# Tuning a nanobody against ENPP4

The target is human ENPP4, a nucleotide-cleaving enzyme of the ectonucleotide pyrophosphatase/phosphodiesterase family.

Target sequence: LPPKLLLVSFDGFRADYLKNYEFPHLQNFIKEGVLVEHVKNVFITKTFPNHYSIVTGLYEESHGIVANSMYDAVTKKHFSDSNDKDPFWWNEAVPIWVTNQLQENRSSAAAMWPGTDVPIHDTISSYFMNYNSSVSFEERLNNITMWLNNSNPPVTFATLYWEEPDASGHKYGPEDKENMSRVLKKIDDLIGDLVQRLKMLGLWENLNVIITSDHGMTQCSQDRLINLDSCIDHSYYTLIDLSPVAAILPKINRTEVYNKLKNCSPHMNVYLKEDIPNRFYYQHNDRIQPIILVADEGWTIVLNESSQKLGDHGYDNSLPSMHPFLAAHGPAFHKGYKHSTINIVDIYPMMCHILGLKPHPNNGTFGHTKCLLVDQWCI

Starting nanobody sequence: QVQLVESGGGLVQPGGSLRLSCVASGFTFSGSDYYAIGWFRQAPGKEREGLSSISGYSEGYTSYSDSVKGRFTISRDNAKNTVYLQMNSLKPEDTAVYYCAAGEYIRGSDYWTYDYWGQGTQVTVSS

The site on the target includes helical residues from Asp166 to Tyr172 and around Arg182 and Lys186, the strand residues Tyr161 and Trp162, and loops carrying Asp81, Ser133 and Lys309. The binder has 127 residues and three variable loops, CDR1 to CDR3. Numbering runs sequentially along each chain and follows no antibody scheme.

All structures and outcomes here are computed predictions, not laboratory measurements.

## Step 1: Y34R/Y57S

Does Y34R/Y57S, in CDR1 and CDR2, make the nanobody bind the target better?

No, predicted binding stays equally poor. Neither the starting design nor this variant can be placed reliably on the target, so there are no trustworthy contacts to compare. Both mutations are dropped.

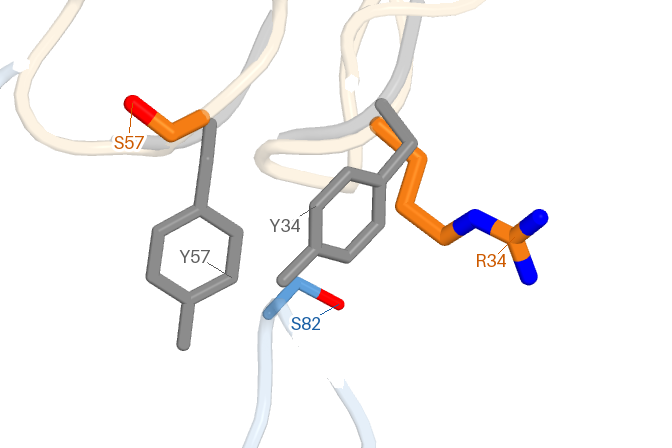
Y34R/Y57S is shown with target Ser82 and the old binder laid onto the new pose, with old side chains gray, new ones orange and target residues blue. Only one of the repeated predictions is pictured each time, with dashes for its possible hydrogen bonds; a bond that most other predictions lack is treated as absent in the text.

## Step 2: Y35S/S53T/Y57S/Y61F/Y111H

Is the Y35S/S53T/Y57S/Y61F/Y111H variant a stronger or weaker binder than the starting design?

Far stronger, as modelled, and a defined interface appears. In CDR2, Thr53 hydrogen-bonds to target Lys171, while Phe61 rests against target Arg182, whose long side chain offers a good surface for a ring. Binder Ser35, Ser57 and His111 make no consistent contact. No single mutation can take the credit, and all five go into the best design so far.

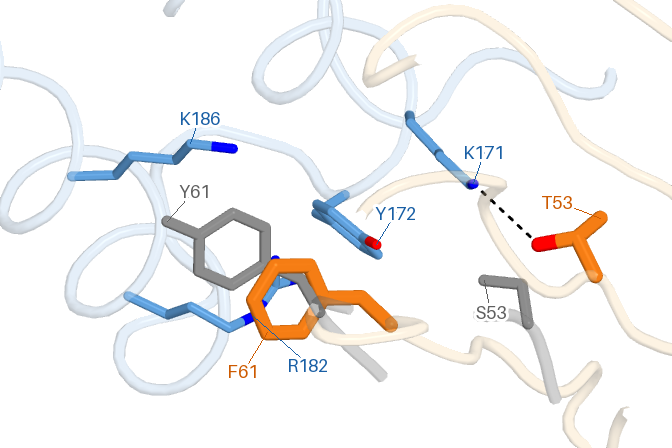
Y61F and S53T are shown with target Lys171, Tyr172, Arg182 and Lys186.

## Step 3: Y34F/S35Y

What happens to binding when Y34F/S35Y is introduced into CDR1?

Predicted binding increases greatly. Phe34 lies against target Ser133, Trp162, Glu163, Glu164 and Ala167, as Tyr34 does, but gives up hydrogen bonds to Trp162 and the backbone of both glutamates. Tyr35 adds contact with target Ser134. In CDR2, Phe61 gains target Val183 and Lys186, and the Thr62 backbone bonds to target Tyr172, although Thr53 loses its hydrogen bond.

Burying the Tyr34 hydroxyl may cost more than its bonds repay, but this step cannot separate the two mutations. Both are kept.

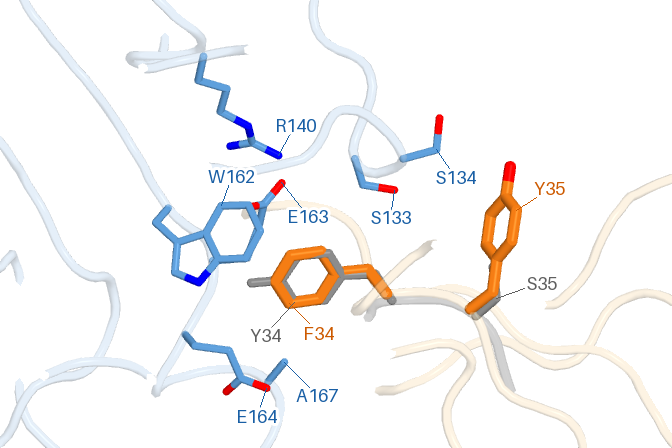
Y34F/S35Y is shown with target Ser133, Ser134, Arg140, Trp162, Glu163, Glu164 and Ala167.

## Step 4: Y35F

Does Y35F improve binding?

No, predicted binding stays about the same. Either ring touches target Ser134, which suggests that the hydroxyl contributes little at this CDR1 position. Binder Ser109 also picks up target Asp81, with no evident benefit. Tyr35 stays.

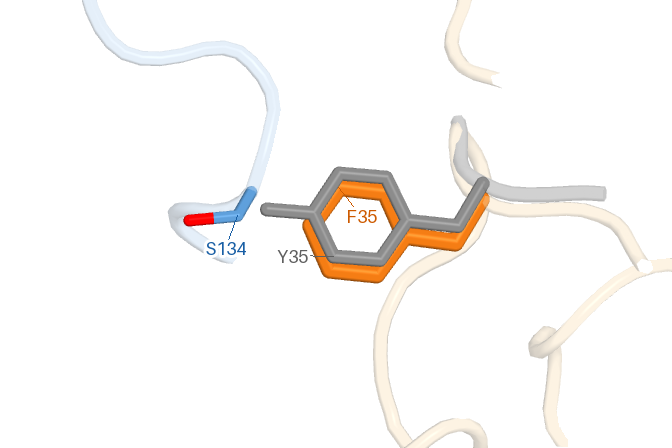
Y35F is shown with target Ser134.

## Step 5: T53D/T62I

Is the CDR2 variant T53D/T62I stronger or weaker than the best design so far?

Neither, it is predicted to be about on par. Thr53 only grazes target Lys171, whereas Asp53 forms a salt bridge with it. Position 62 bonds to target Tyr172 through its backbone, which isoleucine supplies just as threonine does. Binder Ser32 loses contact with target Ser134. Neither mutation is kept.

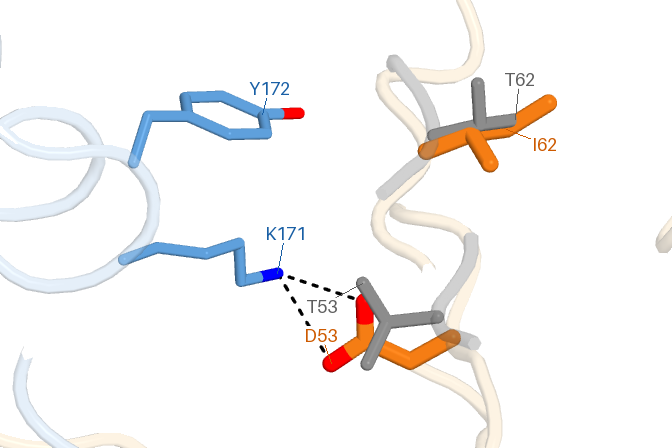
T53D/T62I is shown with target Lys171 and Tyr172.

## Step 6: G60S

If G60S goes into CDR2, what happens to binding?

Modelled binding stays put. Gly60 has no lasting contact, while Ser60 makes a backbone hydrogen bond to target Arg182. Binder Thr53 and Ser55 also gain bonds to target Lys171. However, binder Glu59 and Phe61 let go of target Lys186, breaking the Glu59 salt bridge. The gains and losses may cancel, and the variant is set aside.

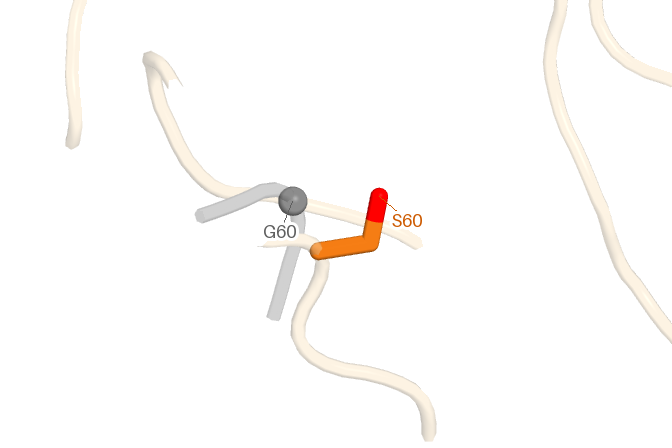
G60S is shown with no target residue near enough to draw.

## Step 7: T53D/S58D

Does T53D/S58D make the nanobody bind better?

No, computed binding is about the same. Asp53 again turns a glancing contact with target Lys171 into a salt bridge. Position 58, also in CDR2, has no regular partner as either serine or aspartate. Pairing charges means stripping water from them, which may offset the attraction. Both mutations are dropped.

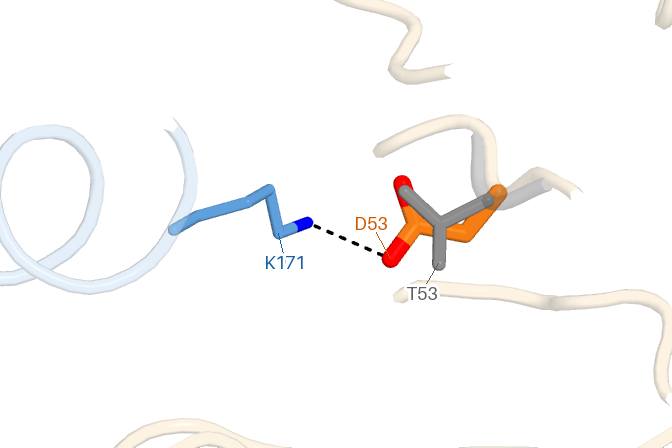
T53D is shown with target Lys171.

## Step 8: F34Y/Y35S/T53D

Is F34Y/Y35S/T53D a stronger or weaker binder than the best design so far?

Far weaker, according to the prediction. Tyr34 regains its hydrogen bonds to target Trp162 and the Glu163 and Glu164 backbone, and Asp53 pairs with target Lys171. Ser35, however, only brushes target Ser134. Binder Thr62 and Glu104 lose their bonds to target Tyr172 and Ser133, respectively, and binder Tyr105 loses its packing against target Asp166.

Since T53D is tolerated in steps 5 and 7, undoing the CDR1 pair is the likelier cause. None of the three is kept.

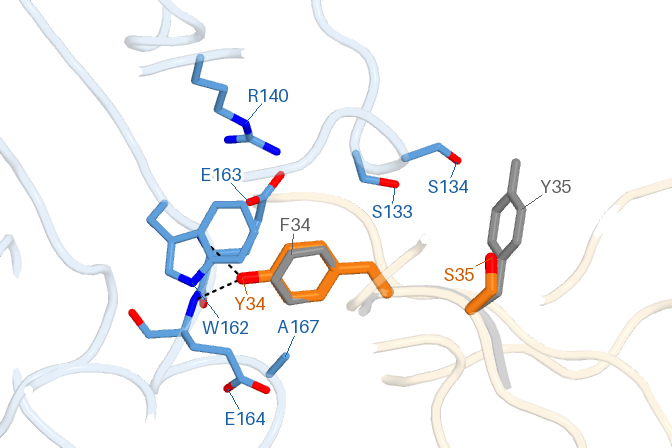
F34Y and Y35S are shown with target Ser133, Ser134, Arg140, Trp162, Glu163, Glu164 and Ala167.

## Step 9: Y35T/S55Y/G60S

What does introducing Y35T/S55Y/G60S do to binding?

Predicted binding increases slightly. Ser55 has no stable contact, but the larger Tyr55 lies against target Lys171 and Tyr172 and hydrogen-bonds to Ser168. Ser60 adds its backbone bond to target Arg182, binder Thr53 and Ser63 engage Lys171, and binder Ser109 meets target Asp81. In exchange, position 35 gives up target Ser134, and binder Glu59 and Glu104 release target Lys186 and Ser133.

G60S alone changes little, so Tyr55 is a plausible contributor, though it is not tested separately. All three mutations carry forward.

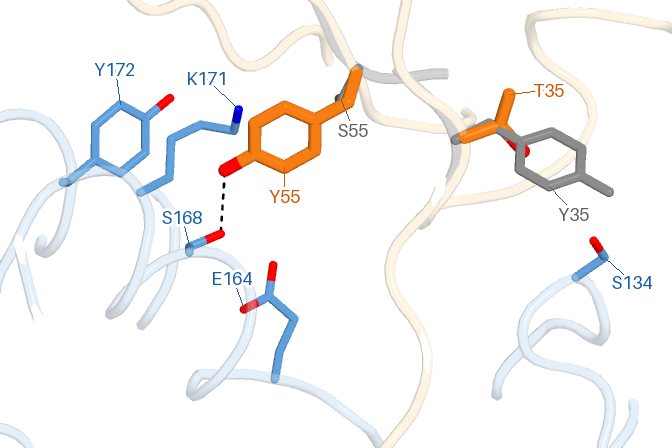
S55Y and Y35T are shown with target Ser134, Glu164, Ser168, Lys171 and Tyr172.

## Step 10: Y105D

Does Y105D, in CDR3, give better binding?

No, the variant is predicted to bind far worse. Tyr105 spreads across target Glu163, Asp166, Ala167 and His170, hydrogen-bonds to Asp166, and bonds through its backbone to Ser133. With Asp105, the nanobody has no reliable placement at all. Losing the ring and putting a negative charge beside acidic target residues probably both hurt. Tyr105 stays.

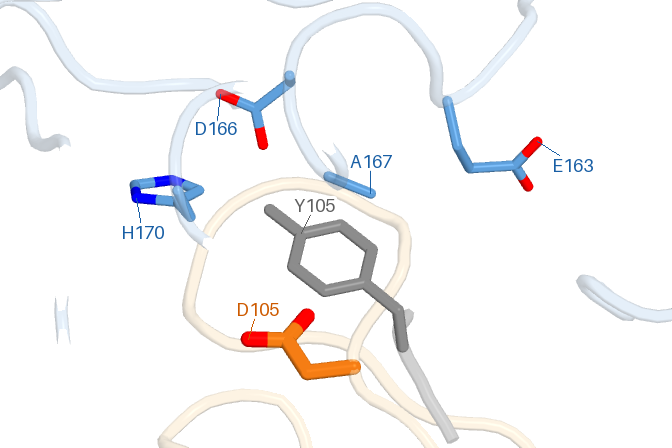
Y105D is shown with target Glu163, Asp166, Ala167 and His170.

## Step 11: T35S/T53D/H111L

Is T35S/T53D/H111L stronger or weaker than the best design so far?

Neither, its modelled binding is comparable. Position 35 has no consistent contact either way, and Asp53 replaces a hydrogen bond to target Lys171 with a salt bridge. In CDR3, His111 only skims target Lys309, whereas Leu111 sits against Gln308 and Lys309. Binder Tyr105 loses packing against target Asp166. The variant is not kept, but its tolerance of Ser35 suggests that position 34 matters more in steps 3 and 8.

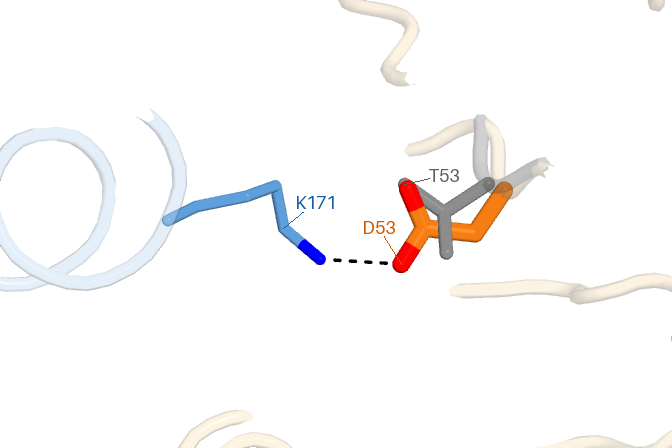
T53D is shown with target Lys171.

## Step 12: D110S

What happens to binding with D110S in CDR3?

Predicted binding holds about level. Asp110 forms a salt bridge with target Lys46, a hydrogen bond to His313 and backbone bonds to His170 and Lys309. Ser110 bonds only to Lys309, and binder Tyr55, Tyr105 and Ser109 each lose some packing. Yet Asp110 also sits near target Asp166 and Asp312, so relief from repulsion may balance these losses. Asp110 is retained.

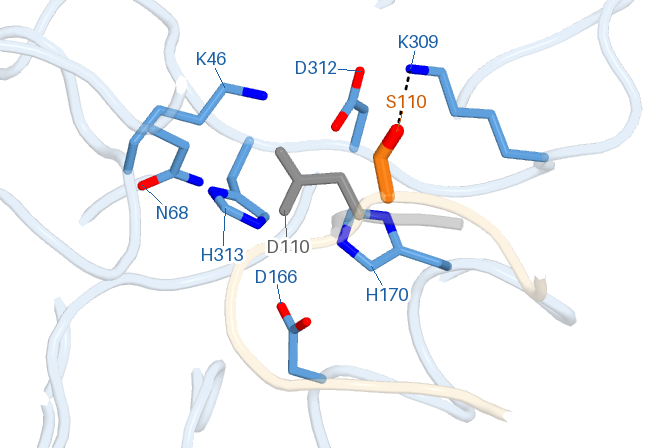
D110S is shown with target Lys46, Asn68, Asp166, His170, Lys309, Asp312 and His313.

## Step 13: T35S/T53D/G103D

Does T35S/T53D/G103D make the nanobody bind better?

No, it is predicted to bind worse. Asp53 makes its usual salt bridge, while positions 35 and 103 have no steady partner before or after. Binder Glu104 regains a bond to target Ser133, but Tyr105 loses packing against target Glu163 and Asp166, and Ser109 leaves target Asp81.

The first two mutations are tolerated in step 11, so suspicion falls on G103D. Glycine allows backbone shapes that aspartate disfavors, and replacing it may distort CDR3. All three are dropped.

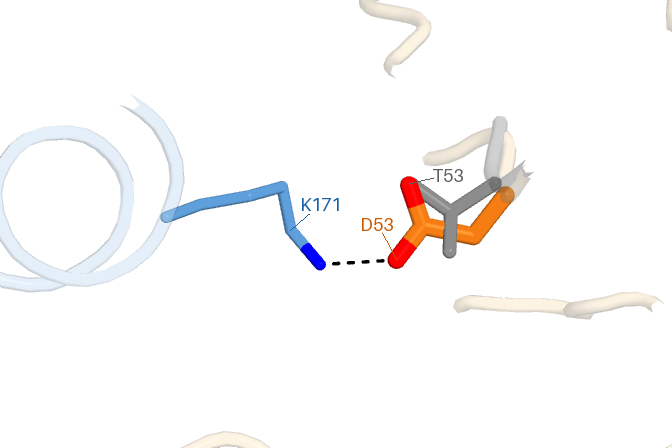
T53D is shown with target Lys171.

## Step 14: T53D

Is T53D alone stronger or weaker than the best design so far?

Neither, the prediction puts them about on par. The hydrogen bond from Thr53 to target Lys171 gives way to a salt bridge with added packing, while binder Ile106 loses target Ser82. Even in isolation, this mutation brings no clear gain, so Thr53 stays.

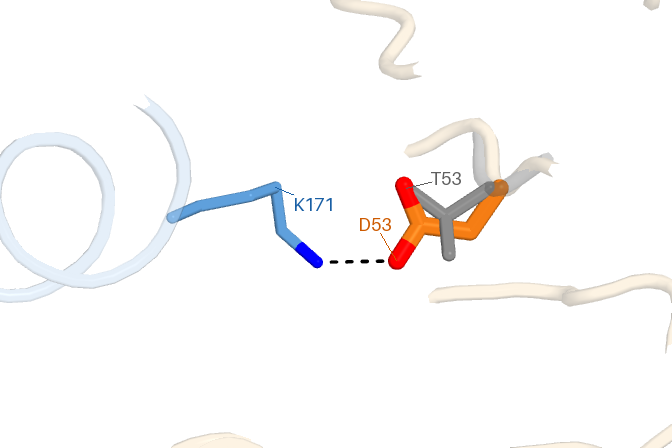
T53D is shown with target Lys171.

## The final design

The overall best is the design from step 9, which is predicted to bind far better than the start and has a confidently modelled interface. It carries Y34F/Y35T/S53T/S55Y/Y57S/G60S/Y61F/Y111H.

Final sequence: QVQLVESGGGLVQPGGSLRLSCVASGFTFSGSDFTAIGWFRQAPGKEREGLSTIYGSSESFTSYSDSVKGRFTISRDNAKNTVYLQMNSLKPEDTAVYYCAAGEYIRGSDHWTYDYWGQGTQVTVSS

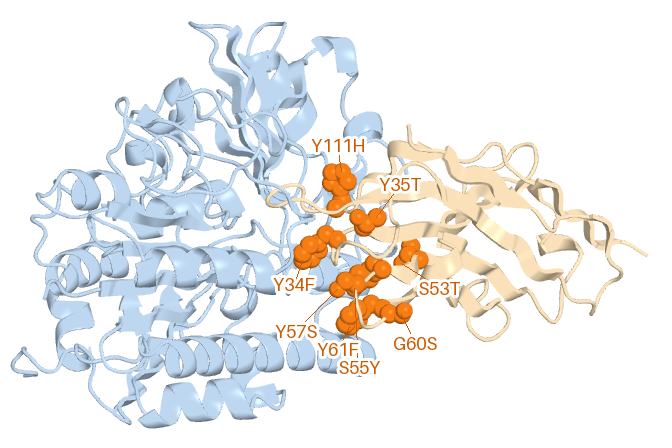
The final complex is shown with the target pale blue, the binder pale orange and side chains that differ from the start as orange spheres.

## What this target wants from a binder

The predictions favor aromatic side chains against the target stretch from Trp162 to Tyr172. Binder Tyr105 has the clearest support. Position 34 appears to prefer phenylalanine to tyrosine, though it never changes alone. In CDR2, Tyr55 covers target Lys171 and Tyr172, and Phe61 covers Arg182, Val183 and Lys186, but both arrive alongside other mutations.

Binder Asp33 and Arg107 form salt bridges with target Lys186 and Asp84, respectively, while binder Ile106 and Trp112 add packing. Their importance is untested. Position 53 accepts threonine or aspartate as a partner for target Lys171, and positions 35, 110 and 111 appear tolerant.

The predictions argue against aspartate at 105, against restoring Tyr34 together with Ser35, and probably against aspartate in place of Gly103. They favor preserving the aromatic packing over simply adding hydrogen bonds or salt bridges.